Designing a small helical binder for a GntR-type protein

The target is an HTH gntR-type domain-containing protein, a member of a helix-turn-helix family best known for regulating bacterial transcription.

Target sequence: MDGPVRQVPLVLQVSERFRALIESGQWPRGSRIPGENQLAAELGVSRGTVREALRSLSLTGLLEPRVGDGTYVRATNEITGVLVRDDLSSLDQVLDARAGIEAAAARLAARRPDPSGLERLTAALDSRAAAHDAADLEAFVAADTAFHRGVVEASGNHLLLRLYDAIAEVLTESIHRTASFPEDPLLLQSHLAVFEAIRAGDPEEAGRVSYALIETVKQTR

The binder is a minibinder of 66 residues. Starting sequence: MSRIDKIYLRFLKRVLKFLKKIAKKKGKSPELEKIIEKIKKAIKNFNGKDMRKILKLLSKLQELLK

The predicted pose of the binder on its target:
Amino acid sequence: MDGPVRQVPLVLQVSERFRALIESGQWPRGSRIPGENQLAAELGVSRGTVREALRSLSLTGLLEPRVGDGTYVRATNEITGVLVRDDLSSLDQVLDARAGIEAAAARLAARRPDPSGLERLTAALDSRAAAHDAADLEAFVAADTAFHRGVVEASGNHLLLRLYDAIAEVLTESIHRTASFPEDPLLLQSHLAVFEAIRAGDPEEAGRVSYALIETVKQTR
Amino acid sequence: MSRIDKIYLRFLKRVLKFLKKIAKKKGKSPELEKIIEKIKKAIKNFNGKDMRKILKLLSKLQELLK
Repeated sequence: MDGPVRQVPLVLQVSERFRALIESGQWPRGSRIPGENQLAAELGVSRGTVREALRSLSLTGLLEPRVGDGTYVRATNEITGVLVRDDLSSLDQVLDARAGIEAAAARLAARRPDPSGLERLTAALDSRAAAHDAADLEAFVAADTAFHRGVVEASGNHLLLRLYDAIAEVLTESIHRTASFPEDPLLLQSHLAVFEAIRAGDPEEAGRVSYALIETVKQTR
Repeated sequence: MSRIDKIYLRFLKRVLKFLKKIAKKKGKSPELEKIIEKIKKAIKNFNGKDMRKILKLLSKLQELLK
């Protein structure tokens, strides 16, 4: 009989397996997961063990049980899951967080302009323009996300990038919710101003225009 | 012409179209006409080194349109 042979409690083992499915995207955000009976059968564990593992993941924000409708994936990581669960991911709060993080990152990037970083930013701007010309919203969101993440990456501050990536789901969603076609030329101007301030090695200007970009996004909603 | 220069030139053309639409809708002012002429010249004699100055000019125009 293939019972548990490890000292780690079975509920924790099952919880970590489900967490891995969520984090890998095998259970995508917003999808309905298989029922308790099916999961219990597939894993060879009791239904009670599955229920307790699912309860644990609901408490961490990764899963959302819907009475009479099954269980859904809320987020692919615990940081985003807690933010969504606790209503800390409103558009205004996300935009304020972006303003702070991206302005600090732009300032740092401008202190040591890196040719590889500038090339990645240029590629993102080029993809962004092509997506706009094609009226391709998904490509536009991806390219705009790549530009803003590229600024954080160009900062050289690995902690800032890890924090930015930990909330990437809500960051990309904020871009989705604020994108419109045709794009206001003032928004495009703001992105170019950030790039130029970084390329020019002007930290004060880079920070200022990066913060102002988010304010322009708020005003054009 | 470099990749970023192509992006800038495309942007300037879009800005010119936008400013001409504003001038037609709200009427022309001496300030708006000066900016339109500067953008026309920047497109005709494009030089990427001028873009920082042009972006600052457009930032000030944003204030005027409020």

The site is mostly helical. One stretch runs through T122, L125, D126, A129, H132 and D133. Another begins with the loop residues E183 and D184, follows a helix through P185, L186, L188, Q189, L192, F195, E196 and R199, and continues to D202 and E205. Residues numbered above 100 are always the target's, and those up to 66 are the binder's.

At the start, the binder's first helix presents R3, I4, I7, Y8, R10, F11, R14 and F18 to this surface, and its third helix presents R52, L55, L58 and Q62. All structures and binding effects here are model predictions, and experiments might show something different. Each trial is compared with the parent sequence, meaning the best design up to that point.

Trial 1. With L55M, K56H and L58F together in the third helix, the design is less likely to bind, by the model. L55 lies against L192 and E196, whereas methionine keeps only L192. Histidine gives up the faint touch of K56 on E205, and F58 meets Q189 just as leucine does. R52 also slips off A200. The thinner packing along this helix may be the cost, though no single substitution can be blamed. The parent sequence stays.

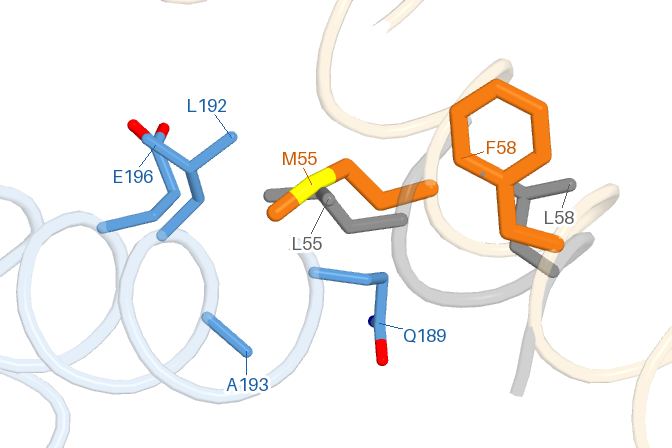
L55M and L58F near the target's Q189, L192, A193 and E196, with old side chains in gray, new ones in orange and target residues in blue. Only one of the repeated predictions is pictured each time, with dashes for its possible hydrogen bonds; only those that persist from model to model count as bonds in the text.

Trial 2. I4V, near the beginning of the first helix, lowers the predicted likelihood of binding. Both side chains rest on T122 and F195, so the contacts do not explain the difference. Valine is a carbon smaller and may fill the space less well in this pose. I4 is retained.

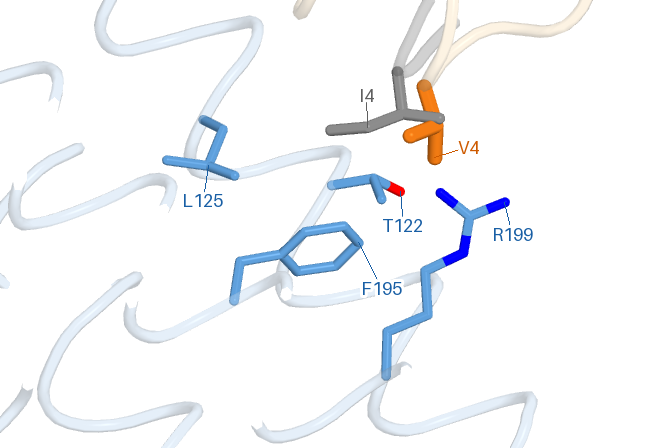
I4V among the target's T122, L125, F195 and R199.

Trial 3. The combination of R14F, R52I and K56R is much less likely to bind, by the model, which finds no reliable placement for it. In the parent sequence, R14 donates a hydrogen bond to the backbone of E183, and R52 lies on A200 while forming a salt bridge with D202. Phenylalanine and isoleucine can make neither polar interaction. Removing these arginines beside an acidic surface is a plausible cause, although the effect of K56R, next to E205, cannot be separated. None is kept.

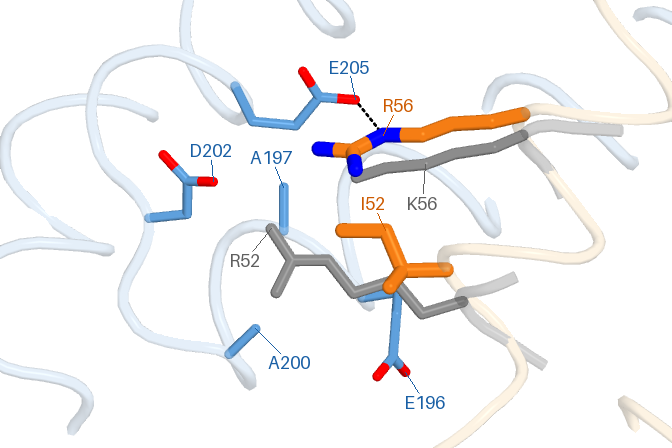
R52I and K56R near the target's E196, A200, D202 and E205.

Trial 4. I7V, R52N and L58F also make predicted binding far less likely. The docking becomes uncertain, so we can reason only from the old contacts. Valine offers less bulk where I7 covers L125 and D126, and asparagine is too short and lacks the charge to reproduce the R52 bridge to D202. Phenylalanine puts a larger group against Q189. Any of these may contribute, and the set is discarded.

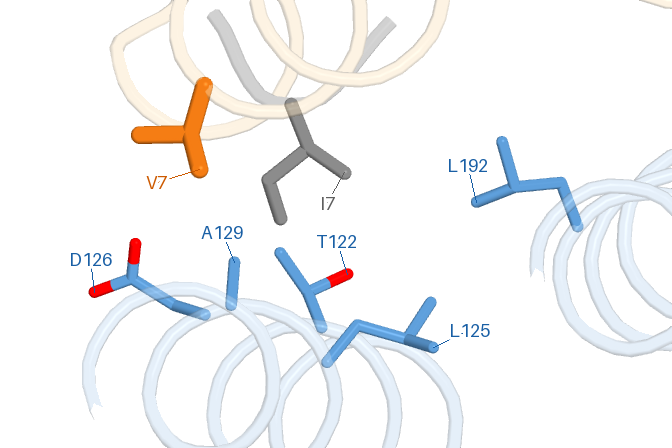
I7V, with the variant laid onto the parent sequence's pose, near the target's T122, L125, D126 and A129.

Trial 5. F11Y, in the first helix, leaves the design less likely to bind, by the model. Tyrosine touches L188, Q189 and L192, as phenylalanine does, but the nearby hydrogen bond from R14 to E183 disappears. The added hydroxyl may be awkward in a leucine-rich patch, since burying a polar group without a partner is costly. F11 stays.

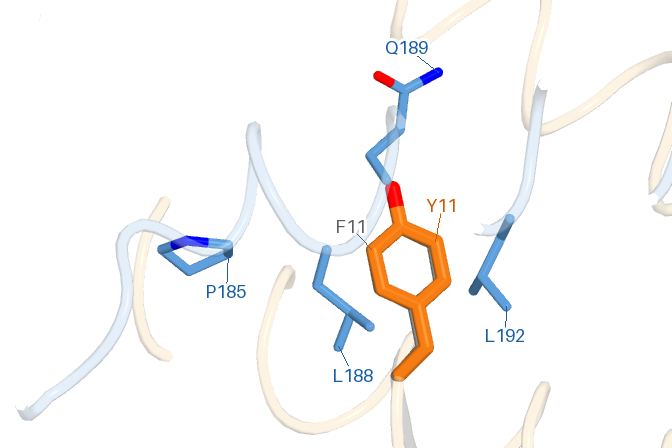
F11Y beside the target's P185, L188, Q189 and L192.

Trial 6. For F11T, the model again judges binding less likely. Threonine still reaches L188, Q189 and L192, while R3 loses its salt bridge to D126. A small, partly polar side chain presumably covers the leucines less fully than a ring, and it is a poorer helix former. Taken with the tyrosine result, this suggests that position 11 prefers to be both large and nonpolar, and the parent sequence keeps phenylalanine.

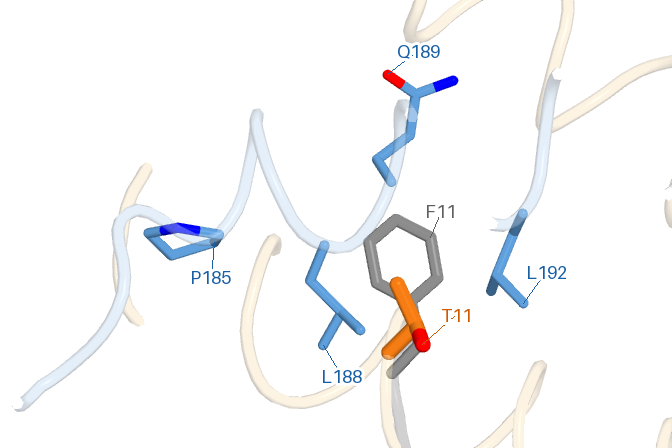
F11T with the target's P185, L188, Q189 and L192.

Trial 7. R3L, R14K and L58F together give a variant that the model rates less likely to bind. Leucine at position 3 still touches T122 and D126 but loses A123 and the salt bridge. K14 trades the E183 backbone for a hydrogen bond to H132 and a salt bridge with D133. F58 spreads from Q189 onto P185 and L186, and R10 gains a hydrogen bond to the backbone of A129. New contacts evidently do not guarantee a better prediction. The lost charge pair may matter, but this trial does not isolate it, and the substitutions are dropped.

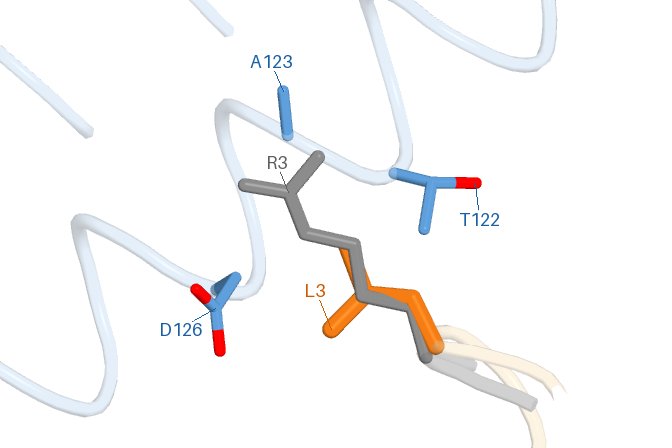
R3L next to the target's T122, A123 and D126.

Trial 8. I7A alone makes the design much less likely to bind, by the model, and no dependable complex emerges. Isoleucine lies across L125 and D126, and alanine reduces it to a methyl group. We can infer that hydrophobic bulk here helps seat the first helix, which would also fit the result in trial 4, where I7V was included. I7 remains.

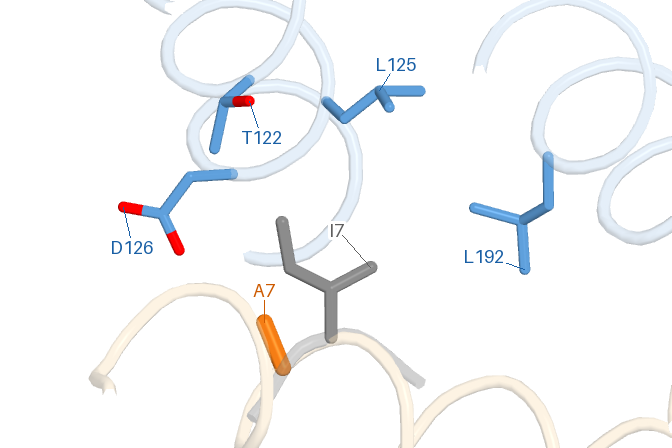
I7A, with the variant laid onto the parent sequence's pose, near the target's T122, L125, D126 and L192.

Trial 9. With V15I, further along the first helix, the design is more likely to bind, by the model. Valine only grazes P185, while isoleucine sits properly against its nonpolar ring. F18 now reaches L186 as well, and S59 in the third helix forms a hydrogen bond with Q189. The extra carbon seems to close a small gap and let both helices settle. This variant becomes the parent sequence.

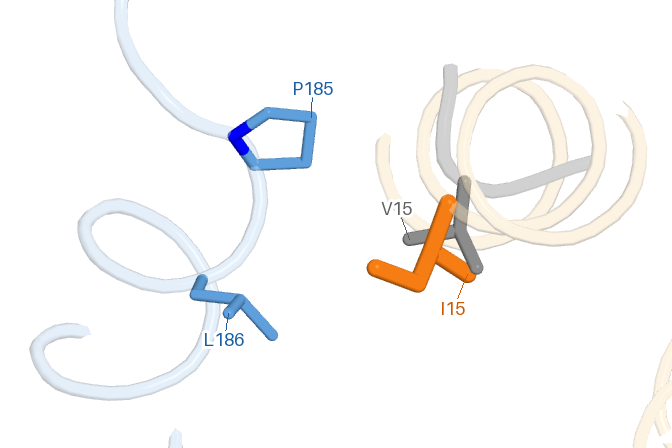
V15I beside the target's P185 and L186.

Trial 10. Adding R3K, I4V and F11L makes binding far less likely in the model. The binder shifts, and K3 holds no lasting contact where R3 paired with E119 and D126. V4 keeps T122 and F195 and adds E119. L11 keeps L192 and gains L125 but leaves L188 and Q189. Elsewhere, I7 moves from L125 toward T122, Y8 reaches F195, R10 swaps D133 for D126, and R14 releases E183. The loss of the ring at position 11 may contribute, but it is only one of the changes. The parent sequence is unchanged.

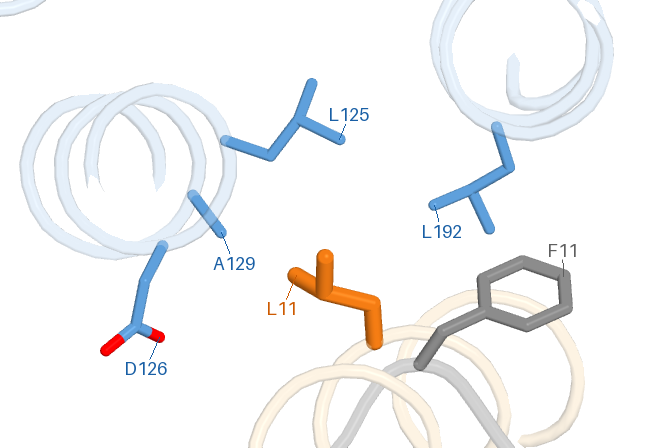
F11L, with the old binder laid onto the new pose, near the target's L125, D126, A129 and L192.

Trial 11. R52I, now on its own, is less likely to bind, by the model. Arginine lies along E196 and A200 and ends in a salt bridge with D202, but isoleucine touches only E196. The hydrogen bond from S59 to Q189 goes too. Length and positive charge appear to suit this acidic edge, consistent with trials 3 and 4, so R52 is kept.

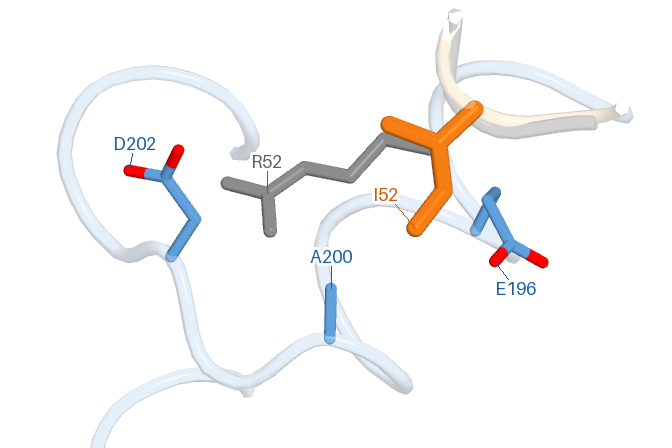
R52I near the target's E196, A200 and D202.

Trial 12. L19Y raises the modelled likelihood of binding. Leucine at this first-helix position has no stable contact with the target. Tyrosine reaches P185 and Q189 and forms a hydrogen bond with Q189, so here, unlike at position 11, it finds a polar partner. The binder also shifts: I7 gains T122, Y8 gains F195 and R10 pairs with D126, while R3 lets go of T122, A123 and its D126 bridge. The new anchor probably outweighs those losses, and Y19 joins I15 in the parent sequence.

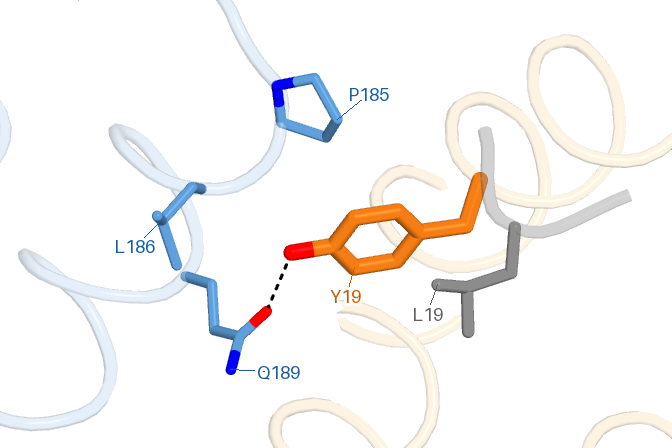
L19Y with the target's P185, L186 and Q189.

Trial 13. After I15M, the design is about as likely to bind as before, by the model. In the shifted pose I15 rests on L188 and Q189, whereas methionine rests on P185 and Q189. R3 returns to T122 and D126, and I7 exchanges T122 for L125, but R10 loses its bridge to D126 and F11 loses L125. These changes seem to cancel, suggesting that either medium-sized hydrophobic residue fits. Isoleucine stays.

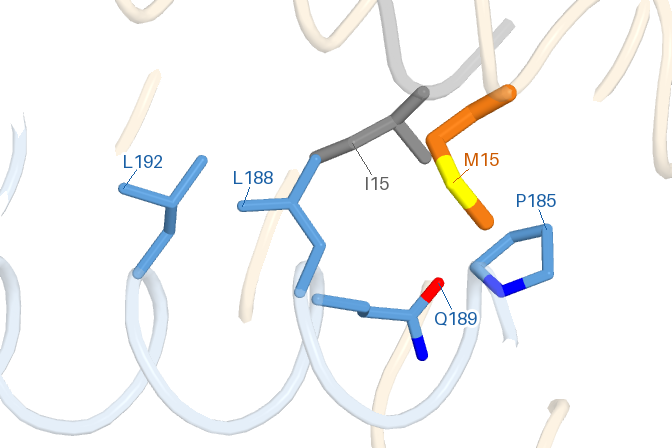
I15M among the target's P185, L188, Q189 and L192.

Trial 14. I4V, F18M and Q62Y together yield a design that is more likely to bind, by the model. V4 keeps R199 but loses F195. The flexible M18 keeps P185 and adds E183, and Y62 takes over from glutamine against L186, perhaps offering that leucine a better nonpolar surface. R14 now lies on A129 and hydrogen-bonds to its backbone, and the backbone of L55 bonds to Q189. Credit belongs to the set as a whole. Since I4V was unfavorable alone in trial 2, it may be tolerated in the new pose or offset by its companions. All three enter the parent sequence.

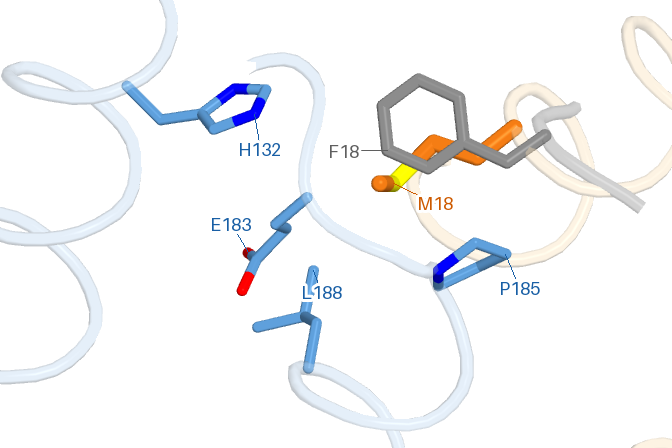
F18M near the target's H132, E183, P185 and L188.

Trial 15. I15W makes predicted binding much less likely, and the model can no longer place the binder with confidence. Isoleucine fits against L188 and Q189, and the broad, rigid indole of tryptophan probably cannot be accommodated there. Position 15 thus appears to have a size window, with valine a little small, isoleucine and methionine suitable, and tryptophan too large. I15 is retained.

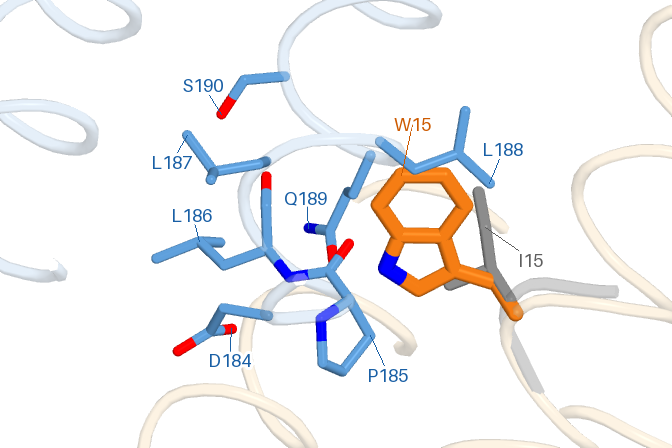
I15W, with the variant laid onto the parent sequence's pose, near the target's P185, L186, L188 and Q189.

The best design overall comes from trial 14 and carries I4V, V15I, F18M, L19Y and Q62Y. By the model, it is far more likely to bind than the starting sequence, and its interface is predicted with confidence.

Final sequence: MSRVDKIYLRFLKRILKMYKKIAKKKGKSPELEKIIEKIKKAIKNFNGKDMRKILKLLSKLYELLK

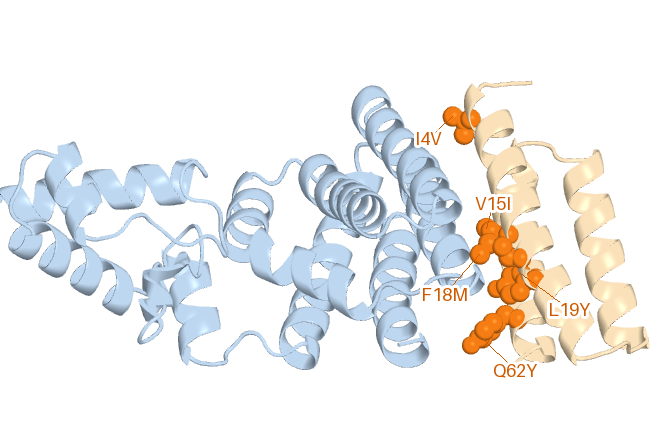
The whole final complex, with the target in pale blue, the binder in pale orange and the side chains that differ from the start as orange spheres.

For this target, the predictions favor a hydrophobic core supplied mainly by the binder's first helix. Position 7 needs bulk such as isoleucine, position 11 favors phenylalanine over L125, L188 and L192, and position 15 wants a medium-sized nonpolar side chain against L188 and Q189. Tyrosine at 19 covers P185 and bonds to Q189, a residue also held by L55 and S59 from the third helix. Y8 lies across L192 and F195 and bonds to E196 and R199, although it was never varied, and M18 and Y62 are supported only as part of a set.

Around this core, the predictions favor long, positive side chains facing the target's acidic residues: R10 at D126, R14 at D133 and R52 at D202, with the last tested most directly. They argue against trimming position 7, putting a small or hydroxyl-bearing residue at 11, crowding position 15 with tryptophan, and removing the charge at 52.